# Fitting a nanobody to a NIPSNAP protein

How do you cover a protein surface that mixes charged groups with aromatic rings and aliphatic side chains? Burying the greasy parts is usually favorable, but a polar group that loses its water needs a new partner. That is the problem posed by our target, a NIPSNAP protein from Bacteroidota, or possibly one domain of it. Every structure and binding effect here is predicted, and none has been measured.

The target sequence: MKTLIAFFIISITSLSYGQTEKISMIDYVQVLNSNKAEALFYYQNNWEQLRIKAIEKGYIHSYQLLETEPTETEPYSFILITTYKNQLQFDASETNFNTLIEAGNGLKLMNKKKPGEFRKIISHNSAVIHWN

The starting binder, a nanobody: QVQLVESGGGLVQAGGSLRLSCAASGYNGRIYRMGWYRQAPGKERELVAGINWRSGGTYYADSVKGRFTISRDNAKNTVYLQMNSLKPEDTAVYYCAADEDNGGLMDYWGQGTQVTVSS

Predicted starting complex, target first:
Amino acid sequence: MKTLIAFFIISITSLSYGQTEKISMIDYVQVLNSNKAEALFYYQNNWEQLRIKAIEKGYIHSYQLLETEPTETEPYSFILITTYKNQLQFDASETNFNTLIEAGNGLKLMNKKKPGEFRKIISHNSAVIHWN
Amino acid sequence: QVQLVESGGGLVQAGGSLRLSCAASGYNGRIYRMGWYRQAPGKERELVAGINWRSGGTYYADSVKGRFTISRDNAKNTVYLQMNSLKPEDTAVYYCAADEDNGGLMDYWGQGTQVTVSS
């Protein structure tokens, strides 16, 4: 017996008035060892290129690659946002991104430094709800 | 800094099984996903199986679905590849890879372990 109908009904009734269906994932990136150029190149040529392709394929709604000034208590320099148009698109994200990665040409780096030398993810928000 | 160490490769007869292990150490962030790639002589490296570290979601290449199983041990930062019903075309160097970014490319690679399947 399939439980899909009951699950579908519950999903529809969970939306609040004024809330959109969009869902975002946000990563906060600390630059390491004064390597901002290496980190930016890495995100622009890998992370962002995947998102451009993902938009083309209808796998995500939008993305933002943002830079901020780090502070002692908030030491991140980049904020990476991936926005999905709804729960269905969000739930398919692992499959969809792996498909894009396999179709691609591998990791691009500015120089010989490896990703662990120039950045790390220090915080993550998943399932971020949208009111616009 | 991040080091991935594969083990479990070897020589096996067609129809046999092997279990590969990959342990991650020395990373300065959080692993987002891990996976297994393989490269046969004269061919490009291909993704065999992947696992999202946070959700547990998995991915398999069509050529291995139903025969290979990826799994994880979060406490050890280790991923496993159970390879059953092995065929000569599964012969390759198998590489463990890891990614710290959401939906990013694999950032770290192991040195590889040889799997040879004899007919």

Numbering runs sequentially along each chain, without an antibody scheme, and the nanobody's binding loops are CDR1, CDR2 and CDR3. All substitutions are in the binder. We compare each mutant with the reference, the best design so far, which at first is the starting nanobody.

## 1. R33→I

We begin in CDR1 with R33→I, and predicted affinity falls. The arginine hydrogen-bonds to target N98, something isoleucine's hydrocarbon side chain cannot do. The mutant has no reliable placement on the target, so blaming the lost bond is an inference.

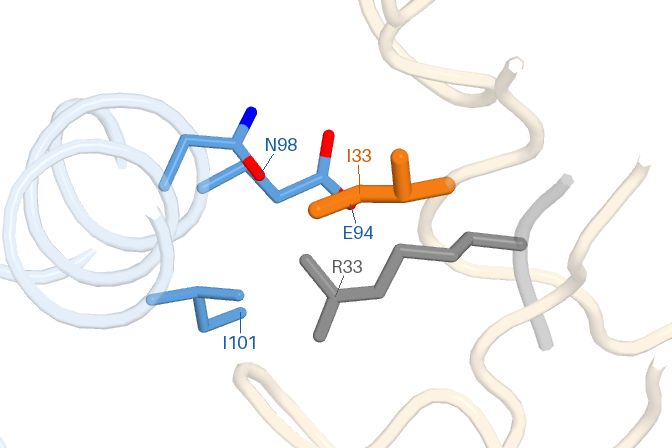
R33→I, with the old side chain in gray, the new one in orange, and target E94, N98 and I101 in blue. The close-ups each come from a single predicted structure, whose polar contacts are dashed; the text follows the consensus of the predictions, so the two can differ.

## 2. R33→G

R33→G is also expected to hurt. Glycine removes the side chain that reaches target N98 and loosens the backbone. Either change could matter, but the binding geometry is too uncertain to tell.

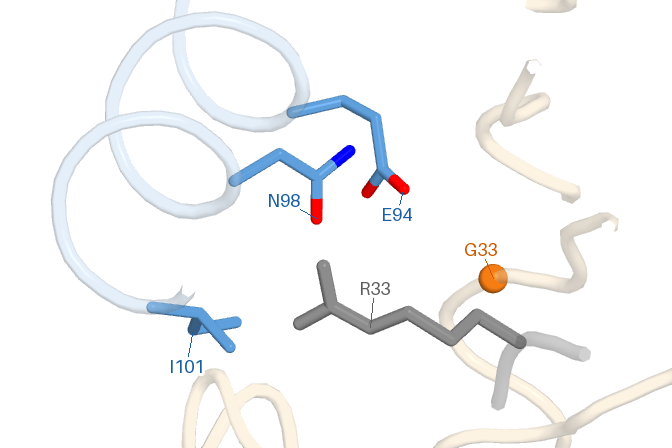
R33→G beside target E94, N98 and I101.

## 3. Y59→L, N102→W and Y108→Q

Combine Y59→L in CDR2 with N102→W and Y108→Q in CDR3, and computed binding goes down. In the reference, Y59 rests on target N98, N102 touches target M25 and bonds through its backbone to target R51, and Y108 bonds to the backbone of target G116. The mutant finds no dependable orientation, and we cannot single out a culprit.

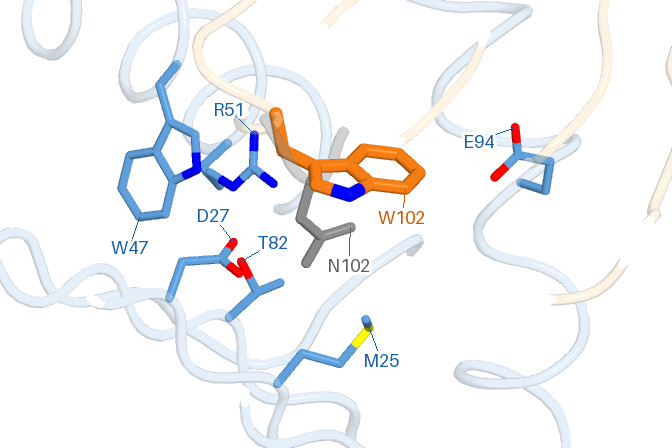
N102→W laid onto the earlier design's pose, near target M25, W47 and R51.

## 4. R33→P

R33→P is predicted to impair binding. Proline restricts the CDR1 backbone and has no donor to replace arginine's hydrogen bond to target N98. No trustworthy complex emerges to show which effect counts.

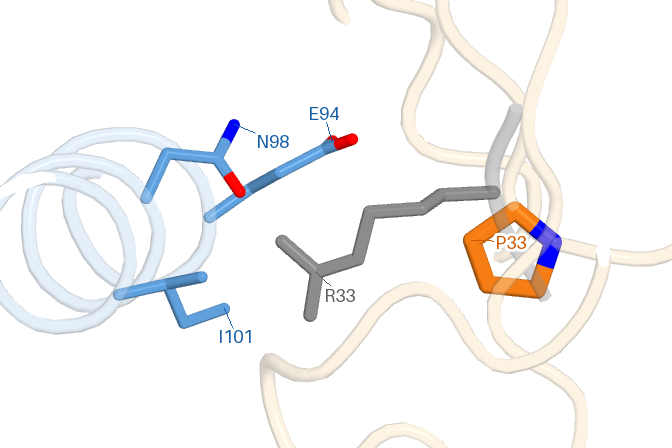
R33→P with target E94, N98 and I101.

## 5. R33→L

With R33→L, predicted affinity falls again. Leucine cannot keep the bond to target N98, and the binder's placement is unresolved. Since flexible, rigid and greasy replacements all fare poorly, arginine's long reach and charged tip probably matter. The starting design remains the reference.

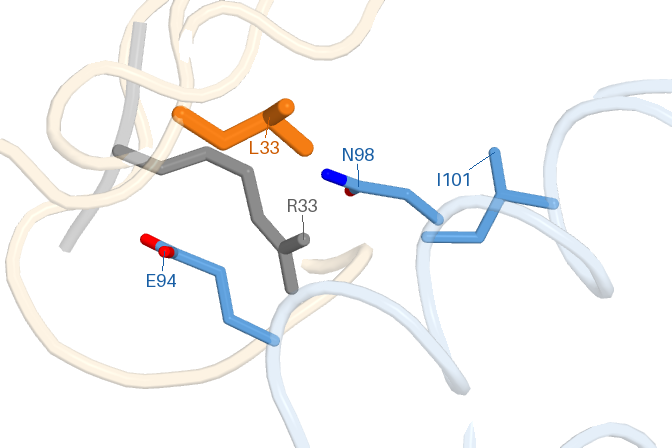
R33→L near target E94, N98 and I101.

## 6. L105→P

Now take L105→P in CDR3: predicted affinity rises sharply. Leucine lies against target N46, L50, I101, G106 and L107, while proline keeps only N46 and L107. Elsewhere, binder Y37 gains packing on target E102 and binder S55 bonds to target E94, although binder R54 and Y108 lose some packing.

The contacts alone do not explain so large a gain. Perhaps the compact ring fits more easily or holds the loop in a useful shape. This mutant becomes the reference.

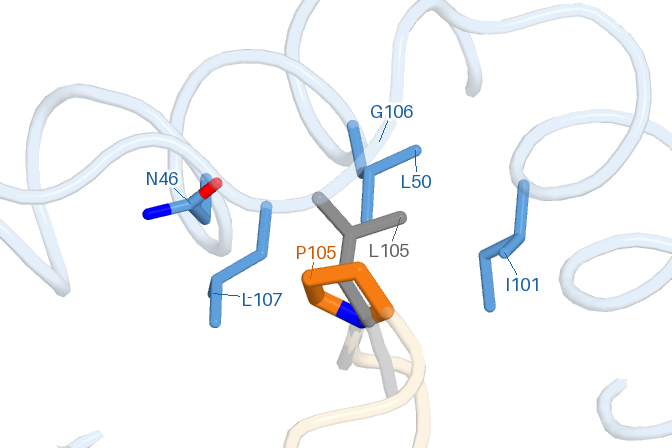
L105→P among target N46, L50, I101, G106 and L107.

## 7. R30→S, E100→R and M106→Y

Together, R30→S in CDR1 and E100→R and M106→Y in CDR3 are expected to hurt. Serine gives up only a faint contact with target H124. Where methionine grazes target L107, tyrosine bonds to target N98 and leans on I101. But E100's salt bridge to target R119 gives way to neighboring positive charges. Repulsion is a plausible cause, although other contacts also rearrange and no substitution is isolated.

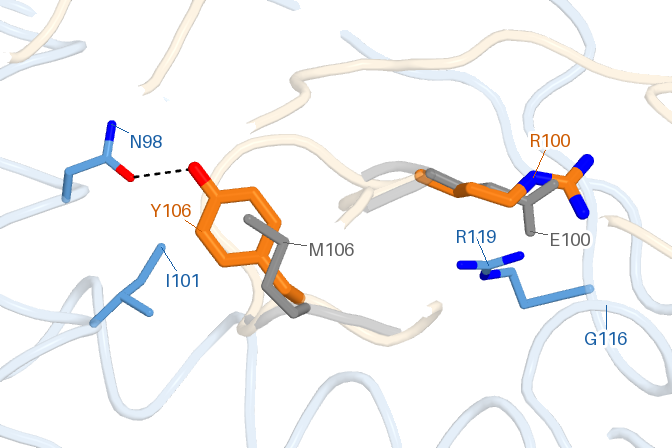
E100→R and M106→Y with target N98, I101, G116 and R119.

## 8. E100→Q

E100→Q leaves computed binding about level. Neutral glutamine loses the salt bridge to target R119 and just brushes I121. The binder shifts, its R30 pairing with target D27 and its R54 meeting target F90, which may compensate. The original bridge therefore looks dispensable, though the reference keeps E100.

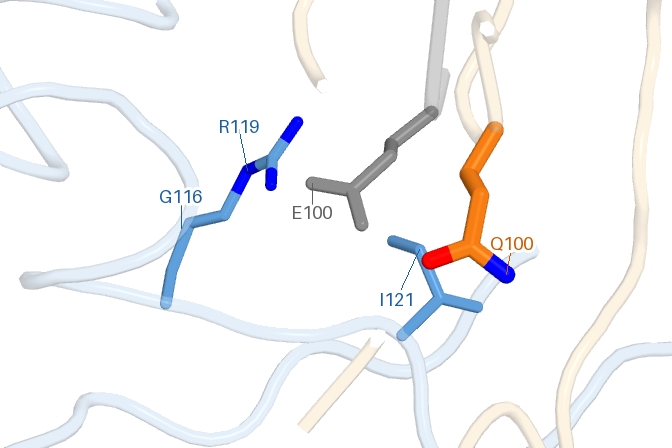
E100→Q beside target G116, R119 and I121.

## 9. D107→E

Lengthening a CDR3 acid with D107→E makes little difference to predicted affinity. Both acids hydrogen-bond to target Y42, touch P115 and pair with R119. Glutamate adds packing against target Y42 and L107 without evident benefit, so D107 stays.

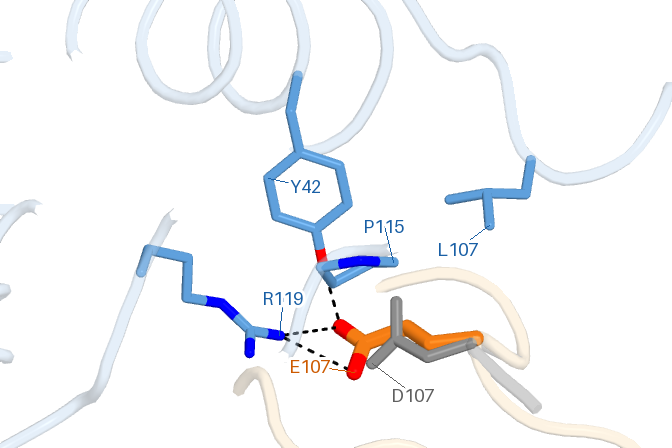
D107→E among target Y42, L107, P115 and R119.

## 10. Y59→F

In CDR2, Y59→F is expected neither to help nor to hurt. Either ring lies against target N98, suggesting that the tyrosine hydroxyl contributes little. The reference retains tyrosine.

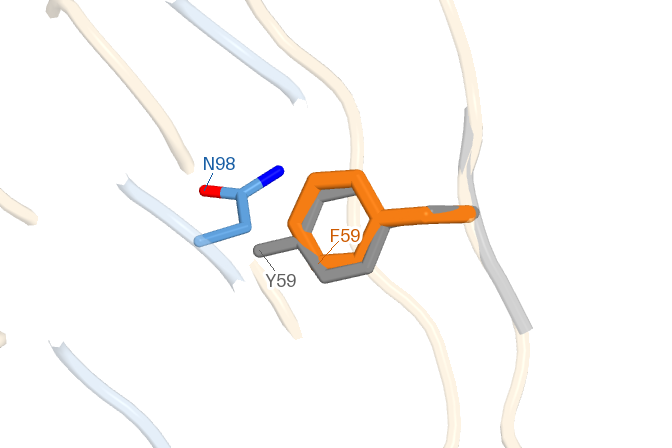
Y59→F next to target N98.

## 11. S55→M

Computed binding holds steady with S55→M, also in CDR2. Serine's hydrogen bond to target E94 becomes methionine packing on the same residue, while binder R30 gains a bond to target H124. The trade appears even and is not carried forward.

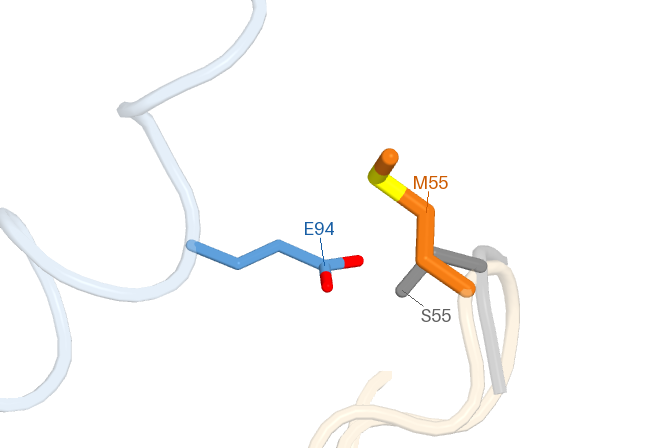
S55→M next to target E94.

## 12. R54→T

Next door, R54→T leaves predicted affinity essentially unchanged. Arginine touches target M25, hydrogen-bonds to S93 and forms a salt bridge with E94, whereas threonine scarcely reaches E94. The contacts do not explain this tolerance, though the cost of taking charges out of water can cancel their attraction. The reference is unaltered.

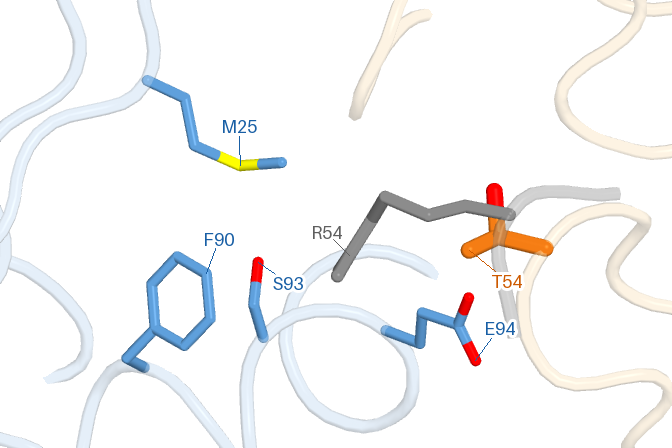
R54→T with target M25, F90, S93 and E94.

## 13. G104→V

Back in CDR3, G104→V is predicted to improve binding. Glycine only skims target L50 and I101, but valine settles against the ring of target W47. Nearby, binder P105 trades packing on target N46 for G106, and binder D107 reaches target L107. A small hydrophobic side chain plausibly fills space that glycine leaves empty. V104 joins P105 in the reference.

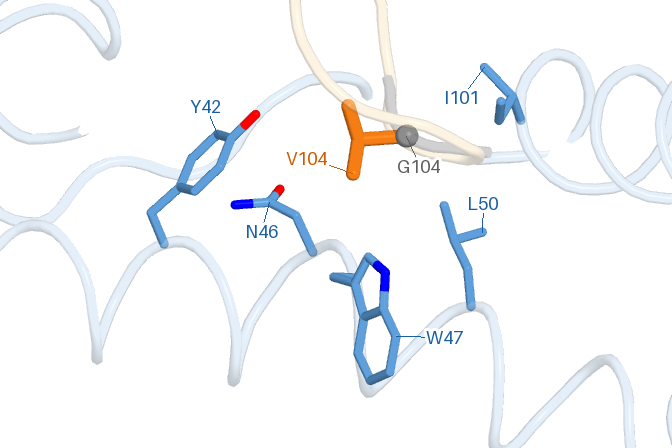
G104→V among target N46, W47, L50 and I101.

## 14. R30→G, Y59→F and P105→F

With R30→G, Y59→F and P105→F, one in each loop, computed binding goes down steeply. Glycine loses arginine's bond and packing with target H124, and F59 makes only glancing contact with target T95 and N98. F105 keeps proline's partners and adds target N46, L50 and the target's own G104.

As with leucine, broader contact at 105 accompanies a poorer prediction. Y59→F alone is neutral in an earlier reference, so losing proline is a reasonable suspect, but R30→G may contribute.

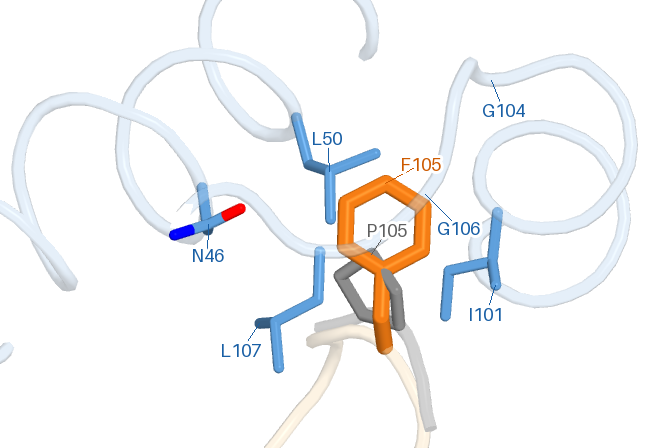
P105→F among target N46, L50, I101, G104, G106 and L107.

## 15. V104→I

V104→I adds a single carbon, and predicted affinity falls. Isoleucine keeps valine's contact with target W47 and extends to Y42 and Y43. Extra contact does not itself explain a loss, but the larger group may crowd these rings. Valine, between glycine and isoleucine in size, stays.

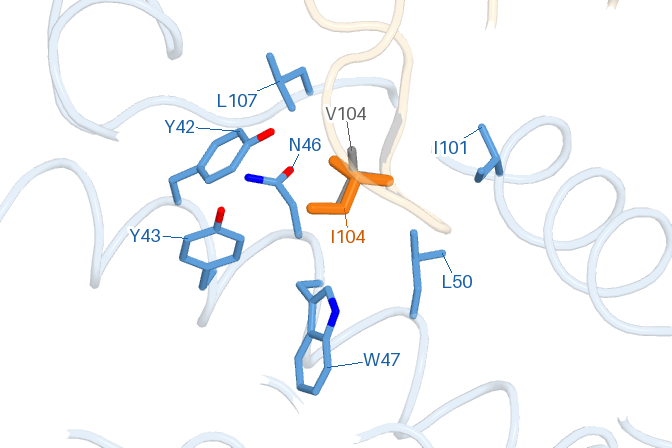
V104→I near target Y42, Y43, N46 and W47.

## 16. W53→R, R54→D and G103→Y

The combination of W53→R and R54→D in CDR2 with G103→Y in CDR3 is expected to help. Position 53 has no lasting target contact before or after. R54 only grazes target M25 in this reference, while D54 hydrogen-bonds to target H124. Y103 preserves glycine's backbone bond to target R51, packs against S93, E94 and F97, and hydrogen-bonds to S93 and E94.

A ring with a polar tip suits that mixed patch, but we cannot separate its effect from the others. Contacts also move elsewhere: binder Y32 gains target I121, and binder S55 loses its bond to target E94. All three substitutions enter the reference.

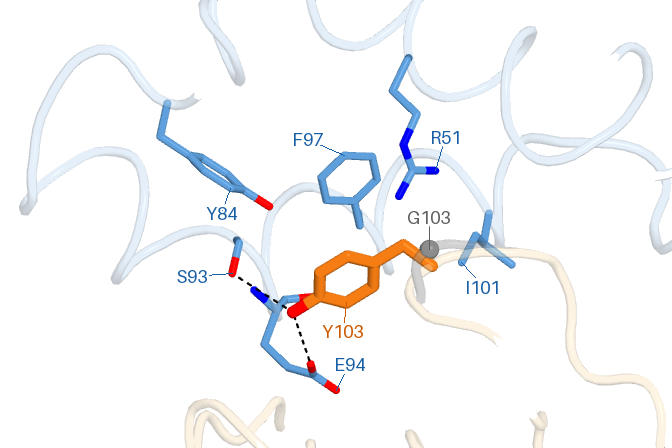
G103→Y among target R51, S93, E94 and F97.

## 17. I51→V

Trimming CDR2 with I51→V has no clear effect on computed binding. Both side chains lie at the edge of contact with target E94. Binder D107 regains a salt bridge to target R119 without apparent advantage, and I51 stays.

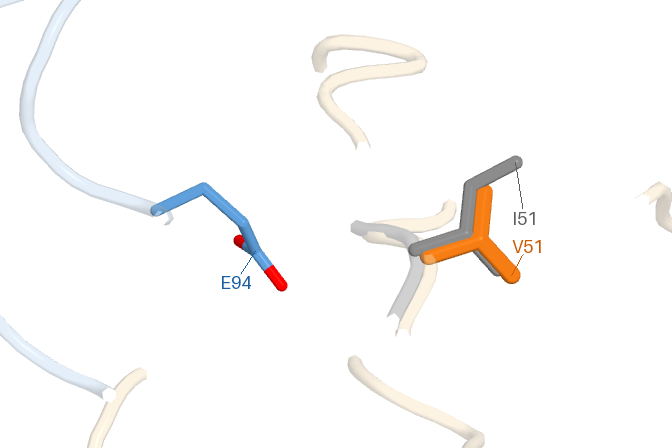
I51→V beside target E94.

## 18. G50→F

G50→F in CDR2 is predicted to impair binding. Glycine hardly meets target E94, whereas phenylalanine presses on target N98. Binder R33 loses its hydrogen bond to that asparagine, and binder L47 loses its packing there. The ring seems to displace useful partners, despite added polar contacts at binder D107, so glycine stays.

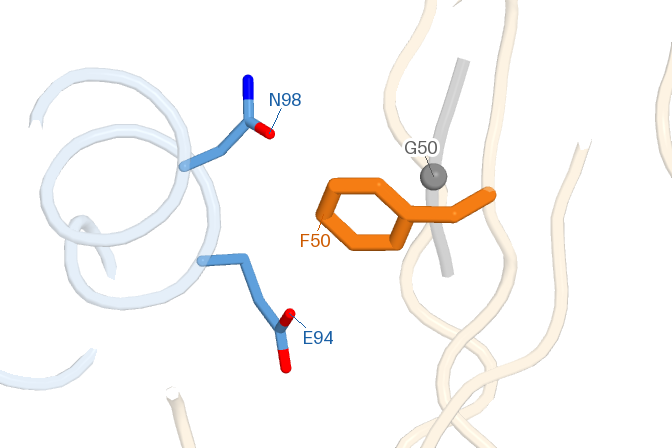
G50→F with target E94 and N98.

## What this target wants from a binder

The best design is mutant 16, carrying W53→R, R54→D, G103→Y, G104→V and L105→P. Its predicted affinity is far above that of the start, although confidence in the modelled interface is only moderate.

Its sequence: QVQLVESGGGLVQAGGSLRLSCAASGYNGRIYRMGWYRQAPGKERELVAGINRDSGGTYYADSVKGRFTISRDNAKNTVYLQMNSLKPEDTAVYYCAADEDNYVPMDYWGQGTQVTVSS

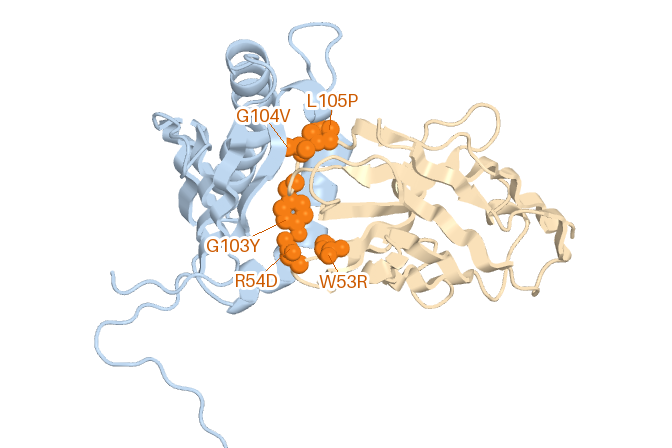
The final complex, with the target pale blue, the binder pale orange, and side chains that differ from the start as orange spheres.

The predictions favor carefully sized side chains in CDR3: proline at 105 against target N46, I101, G106 and L107, and valine at 104 against target W47. Tyrosine at 103 suits target S93, E94 and F97, though its support comes only in combination with R53 and D54. Binder D101, never varied, supplies an acid for target Y42, Y43 and R119.

Along the target helix bearing E94, N98 and E102, the predictions favor arginine at binder position 33, which pairs with E94 and bonds to N98 in the final complex. Framework residues Y37 and L47 also meet this helix, and either tyrosine or phenylalanine serves at 59. Binder positions 51, 54, 55 and 107 tolerate the single changes tried.

They argue against replacing R33, putting a large ring at 50, or going beyond valine's size at 104. Bulk at 105 also looks unfavorable, as does, less certainly, a positive charge at 100 facing target R119. On this surface, a side chain that touches more of the target often brings no gain in predicted affinity.